Minibinder design against a 2-amino-4-hydroxy-6-hydroxymethyldihydropteridine pyrophosphokinase

The target is 2-amino-4-hydroxy-6-hydroxymethyldihydropteridine pyrophosphokinase from Oceanospirillales.

Target sequence: MNYYLISLGSNINADEFLPKALNLINSDYDIISYSHVLQNPACGEYFKSPFHNQLLLLKSSQENKQLKKVFEEFEIQLGREGKSPERKYKDRTIDIDILSQAKTPLEALAIPLTEPYNQRLMNDWQLPTFS

Starting binder: SAEEVIRALLERARAKVRSAAPNAELEVSVSELGGTPRIEVRLIERDGGREKVLFELHAKTTEDNVEIIVEFVEAKLRELQ

Co-folded model of the target and the binder:
């Protein structure tokens, strides 16, 4: 059994696409916990809307490579749903990233996070950080 | 039965919280995600009339997931010491 720390991100209708991504993952996987959604300011001149970010703790017997392929399929599916004539270049319906894989839930949460928004999400989530 | 095991695990976790952190309490409730029932567990600390949520965890209501929740409670109690 593997445990995964998962990052979700969206800057196109995040109030629609974050719950859709969460539901797709929940239909095939056991979500142990999920954080609240954090609004992150848009970065660069190519994004017109702020990113919304969320963390998940996931349980699955699948290995990282297999799980990544499934998440890429979810991104493609949700990307097609988010298409619009008004959509700006490089706007993103959903990103699903694997941040960590471990054999215990606490080890999956214990990795160093490099992105400031993930550090804030982890801090607000207040899950245990010691083994 | 699985229900009896889950109840016993949660009762044991509550006793550990009372013993290790007398100003804290383990609250248990039910929530859902996409129509699937989930157990929601909150560790709450009361200090000077204030209430602070130390952590919250919500998972599918299974014996395995409740065991994970108990491990998180124990780890959080150790962190507070």

All structures and binding effects described here are computed, and none has been measured.

Round 1 introduces F55N, H58M, K60S and N65H, after which the binder is predicted to show a large loss in affinity relative to the template, the best design so far. In the template, His58 on the third strand rests against target Tyr34, and Phe55 grazes target Trp125 to Leu127. Binder Lys60 lies against target Asp30, while binder Asn65 hydrogen-bonds to target Asp30 and Lys59. The variant cannot be placed reliably, and no single replacement can be blamed.

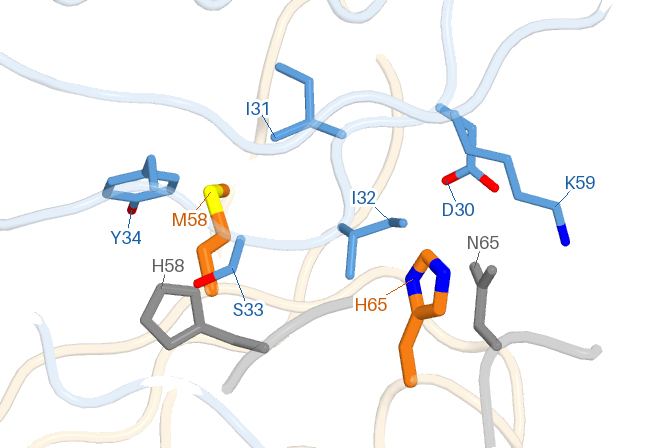
H58M and N65H near target Asp30, Tyr34 and Lys59, with old side chains gray, new ones orange and target residues blue. In every panel, a dashed line is a polar contact in that particular model; only those that persist from model to model count as bonds in the text.

In silico, the K60D, F72Y, K76V and R78T of round 2 should sharply lower affinity for the target. Binder Phe72, on the second helix, sits in a hydrophobic patch formed by target Leu57, Pro105, Leu106, Leu109, Leu127 and Pro128, and binder Lys76 also leans on that Pro128. No dependable binding mode emerges. Tyrosine may bring a hydroxyl into this nonpolar patch, and the new Asp60 may repel target Asp30.

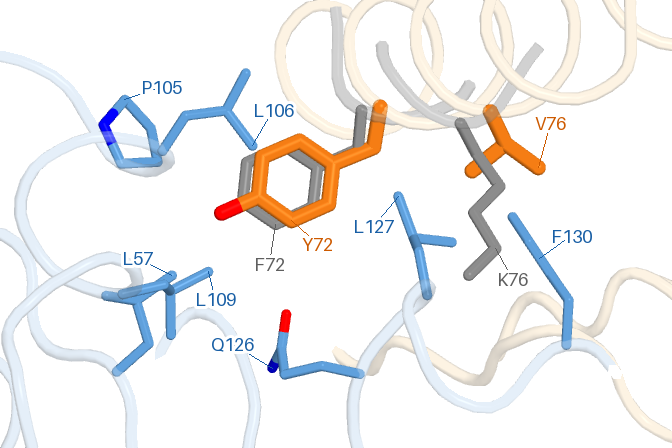
F72Y and K76V with target Leu57, Pro105, Leu106 and Leu127.

Round 3 places K52P, V53L, E56S and F72L in the template, which favorably shifts predicted binding. The binder's third strand gains a hydrogen bond from the backbone of Ser56 to target Ser33, which Glu56 only brushed. Binder Leu72 covers less than the phenylalanine did, retaining target Leu106 and Pro128. Binder positions 52 and 53 make little contact, and Glu79 loses a hydrogen bond to target Thr129. A smaller residue at 72 may let the strand settle closer, but the credit is shared. All four replacements enter the template.

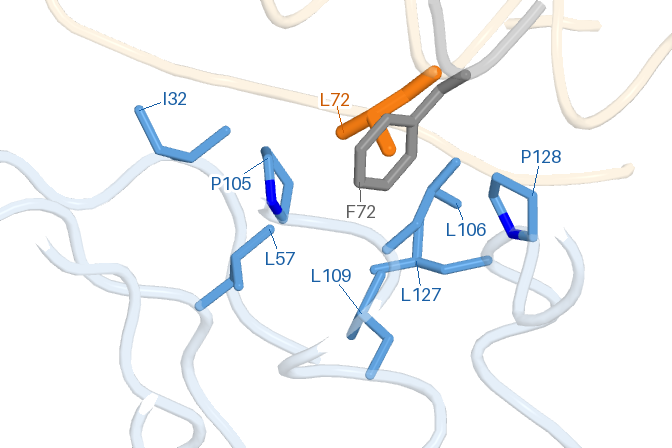
F72L with target Pro105, Leu106, Leu109 and Pro128.

For modelled binding, round 4's combination of G34M, R38D, K60F and E79D is strongly detrimental. In the template, the backbone of Gly34 hydrogen-bonds to target Asn23, and Arg38 on the second strand bonds to target Asn26 and the Ile31 backbone. Binder Glu79 reaches the backbone of target Thr129 and Phe130. The variant's position on the target is uncertain. Aspartate has neither the reach nor the hydrogen-bond donors of arginine, which is one plausible cause.

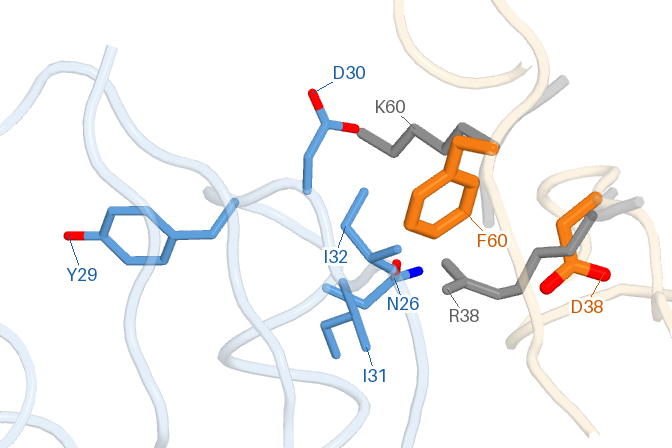
K60F and R38D near target Asn26, Asp30 and Ile31, with the variant laid onto the earlier design's pose.

After L54A, L57I, K60E and E79D in round 5, the binder is expected to lose affinity relative to the template. Binder Asp79, a carbon shorter than glutamate, gives up the hydrogen bonds to the target backbone and only skims target Pro128. Binder Ile57 lacks the leucine's packing against target Leu127, Glu60 makes no lasting contact, and Ala54 stays peripheral. These losses may add up.

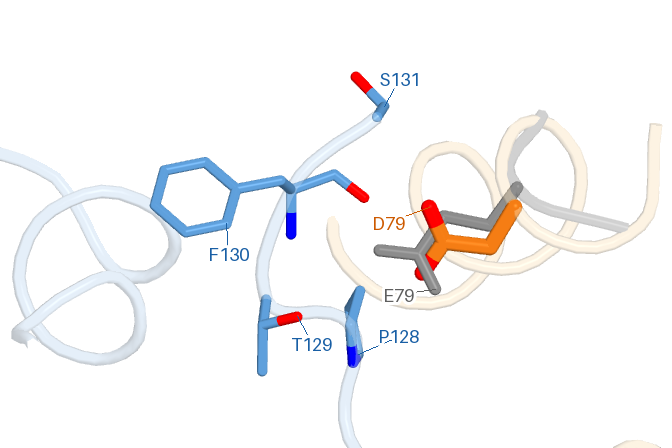
E79D beside target Pro128, Thr129, Phe130 and Ser131.

Round 6 tests K76M alone, which in silico should greatly lower affinity. Binder Lys76 lies along target Pro128 and hydrogen-bonds to the backbone of target Gln126. Methionine offers a similar flexible chain without the amino group, and the model finds no convincing placement for the variant. This suggests that the polar tip matters.

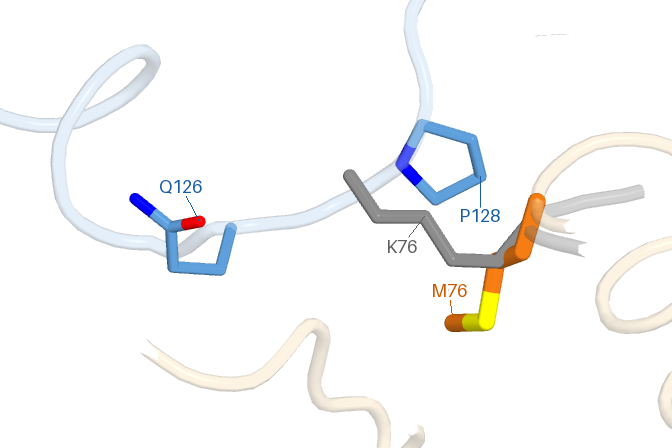
K76M next to target Gln126 and Pro128.

The round 7 replacements, L33R, R38K, K60L and K76E, shift predicted binding very unfavorably. Binder Leu33, on the first strand, touches target Asn26 and bonds to it through its backbone, and binder Arg38 engages target Asn26 and Ile31. The new complex is too uncertain to interpret. Lysine may not reproduce arginine's branched hydrogen bonding, and glutamate at 76 cannot donate a bond to the target backbone.

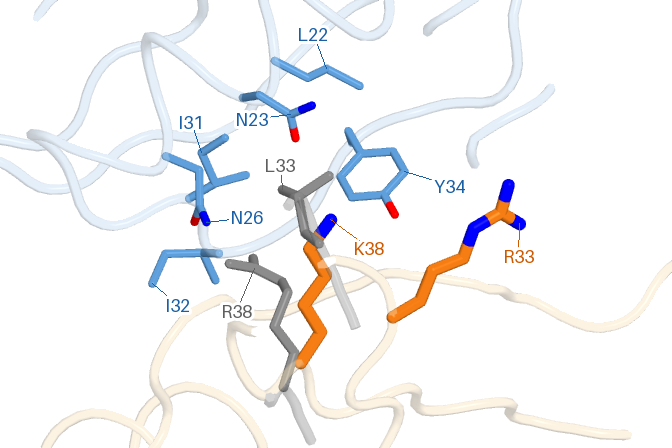
L33R and R38K near target Leu22, Asn26 and Ile31, with the variant superposed on the earlier design's pose.

In round 8, the set L57F, K60Q, D64L and L72Y is computed to be highly detrimental to binding. Binder Leu57 meets target Leu127, and binder Leu72 meets target Leu106 and Pro128, whereas positions 60 and 64 make only glancing contact. No reliable complex results. Two new aromatic rings may crowd the hydrophobic patch, though their effects cannot be separated.

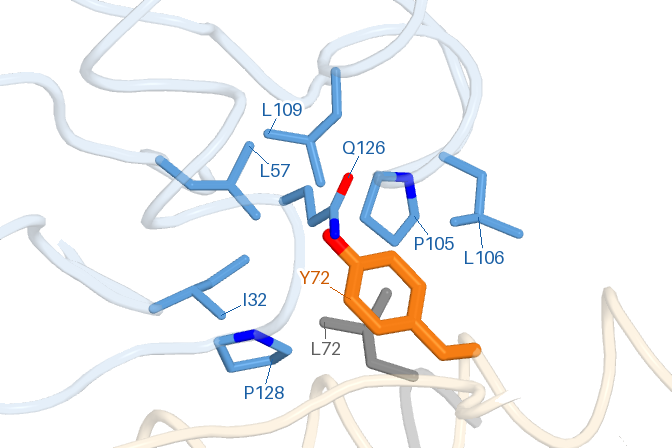
L72Y with target Leu57, Pro105, Leu106 and Pro128.

With L53K, A59L, K60A and E79M in round 9, the binder is predicted to fall far below the template in affinity. Binder Met79 still touches target Pro128 but loses the glutamate's hydrogen bonds. Binder Leu59 makes less contact with target Ile32 than alanine did, perhaps because its bulk pushes the strand away. Binder Arg38 gains contact with target Tyr34, but it and Leu33 lose their bonds to target Asn26. The backbone pairing of binder His58 with target Ile32 also goes.

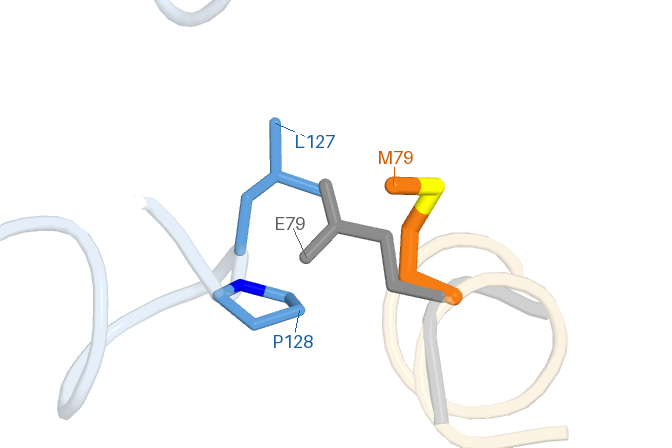
E79M beside target Leu127 and Pro128, with the old binder laid onto the new pose.

Round 10 makes the single replacement K76I, which by calculation should reduce affinity steeply. Branched, nonpolar isoleucine cannot supply the lysine's hydrogen bond to target Gln126, and the variant has no trustworthy binding mode. As with methionine, a hydrophobic side chain beside target Pro128 appears insufficient.

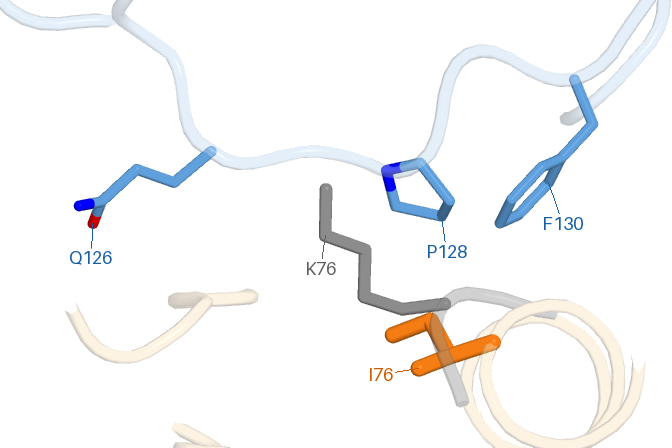
K76I near target Gln126, Pro128 and Phe130.

L54D, placed in the template in round 11, shifts modelled binding favorably. Binder Leu54, on the third strand, only grazed target Trp125 and Gln126. Asp54 hydrogen-bonds to that Gln126 through its own backbone, and binder Leu72 picks up target Pro105. Since the new bond does not use the carboxylate, the aspartate probably helps indirectly, perhaps by letting the strand sit closer. L54D is carried forward.

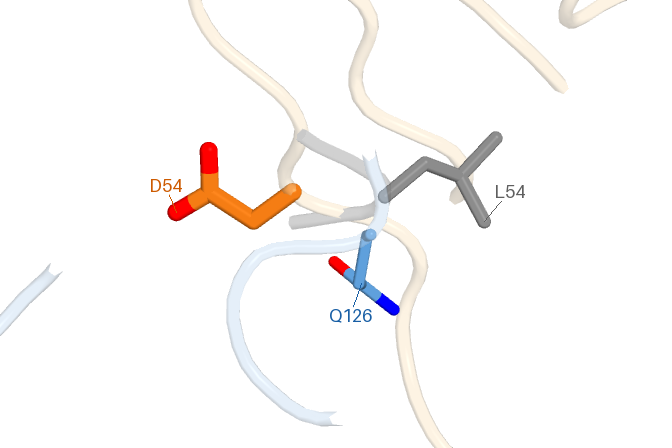
L54D next to target Gln126.

As far as predicted binding goes, L57F in round 12 is severely detrimental. Binder Leu57 now makes only light contact with target Ile32, Ser33 and Leu127, yet phenylalanine leaves the complex without a well-defined arrangement. The space probably suits the shape of leucine and cannot take a rigid ring.

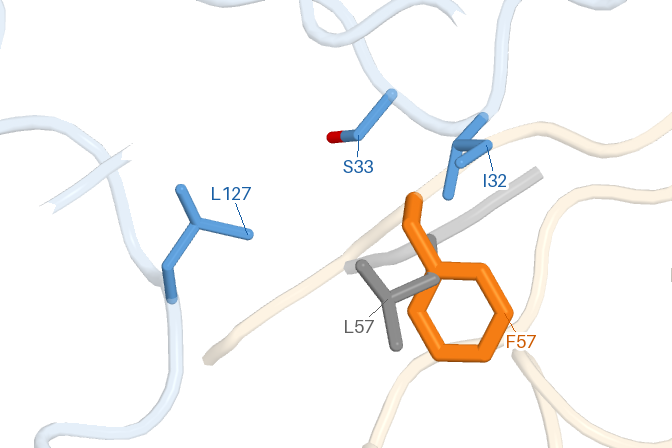
L57F among target Ile32, Ser33 and Leu127.

After E79Q in round 13, the binder is expected to show a large drop in affinity. Binder Gln79 keeps both the packing against target Pro128 and the hydrogen bond to the Thr129 backbone, although binder Asp54 loses its bond to target Gln126. The negative charge may matter, but the contacts do not explain a loss this large.

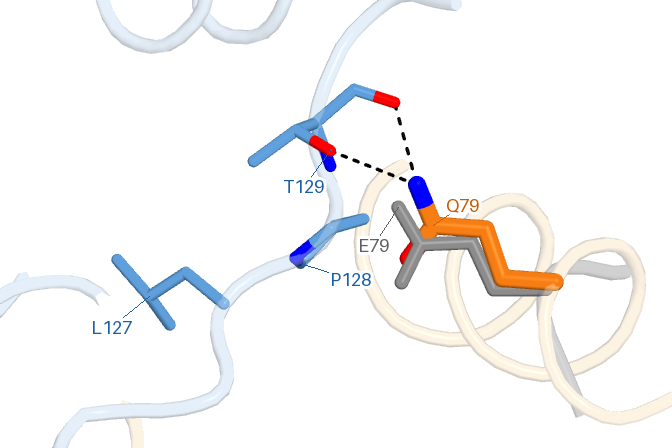
E79Q with target Leu127, Pro128 and Thr129.

Round 14 combines L33Q, R38Q, A75F and E79H, which in silico should lower affinity considerably. Binder Gln33 trades packing against target Leu22 for hydrogen bonds to target Asn23 and Asn26, and binder Phe75 extends to target Phe130. However, binder Gln38 loses the arginine's bonds to target Asn26 and Ile31, His79 holds no stable contact, and Ala59 leaves target Ile32. The new contacts apparently fail to compensate.

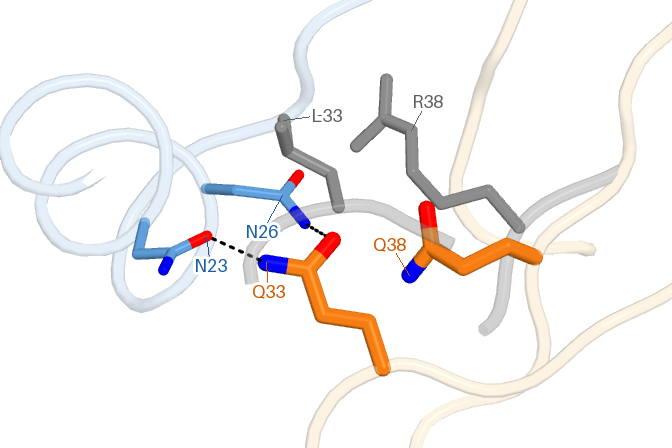
L33Q and R38Q near target Asn23 and Asn26, with the old binder superposed on the new pose.

In round 15, T36P shifts computed binding heavily for the worse. Binder Thr36, on the second strand, merely brushes target Asn26, so its contacts explain little. The variant cannot be positioned with confidence. Proline restricts the backbone and may distort the stretch between binder Gly34 and Arg38, both of which bond to the target.

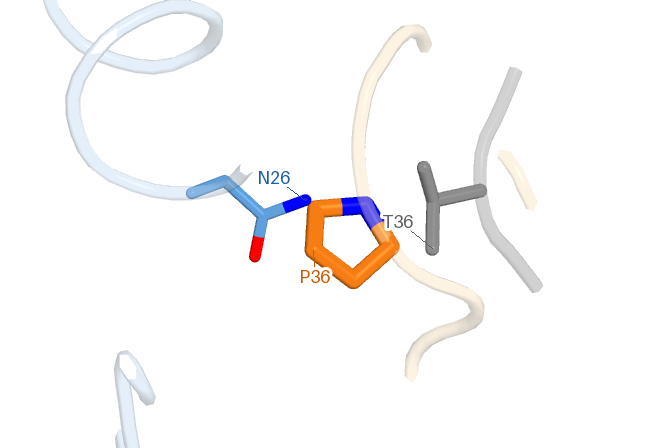
T36P near target Asn26, with the variant laid onto the earlier design's pose.

Round 16 isolates N65H, which is predicted to be very detrimental to binding. Binder Asn65, early in the second helix, hydrogen-bonds to target Lys59, whereas histidine lies against target Asp30 and Ile32. Binder Lys60 gains a salt bridge to that Asp30, but binder Ala59 loses target Ile32. The larger ring seems to cost a useful bond and disturb the neighboring strand.

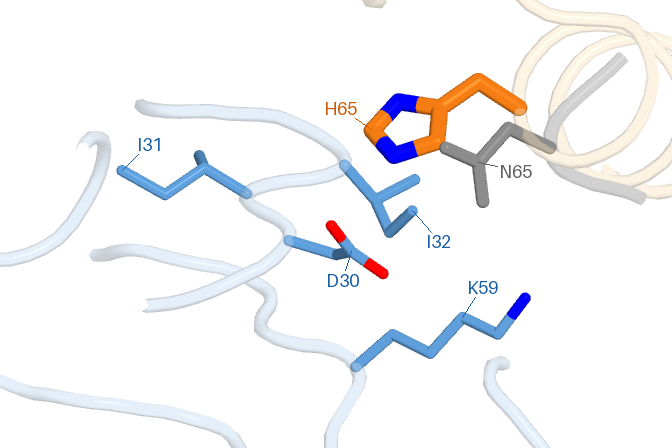
N65H with target Asp30, Ile32 and Lys59.

The best design overall is the template from round 11, carrying K52P, V53L, L54D, E56S and F72L. It is predicted to bind far better than the starting binder, and its interface is modelled with confidence.

Final binder: SAEEVIRALLERARAKVRSAAPNAELEVSVSELGGTPRIEVRLIERDGGREPLDFSLHAKTTEDNVEIIVELVEAKLRELQ

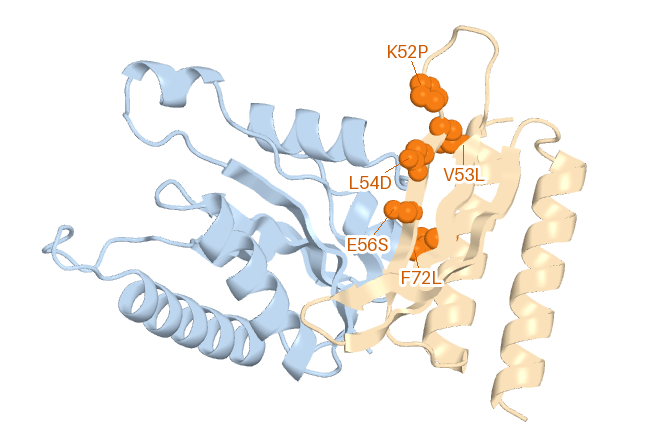
The final complex, with the target pale blue, the binder pale orange and the side chains that differ from the start as orange spheres.

The predictions favor a binder whose third strand hydrogen-bonds through its backbone, with Asp54 meeting target Gln126, Ser56 meeting target Ser33 and His58 meeting target Ile32. Binder Phe55 and Ala59 add packing, and Leu57 is best left alone. On the second helix, the modestly sized nonpolar Ile68, Leu72 and Ala75 cover the target's Pro105, Leu106 and Pro128.

Around this core, the models prefer specific polar side chains on the binder: Asn65 for target Lys59, Lys76 for the target Gln126 backbone and Glu79 for the target Thr129 backbone. Binder Leu33, Gly34 and Arg38 hold the target's Leu22, Asn23, Asn26 and Ile31, although they change only in groups. Single replacements argue against proline at binder position 36, phenylalanine at 57, histidine at 65, nonpolar residues at 76 and glutamine at 79. Tyrosine at 72 and shorter side chains at 38 also look unfavorable, on the weaker evidence of combined replacements.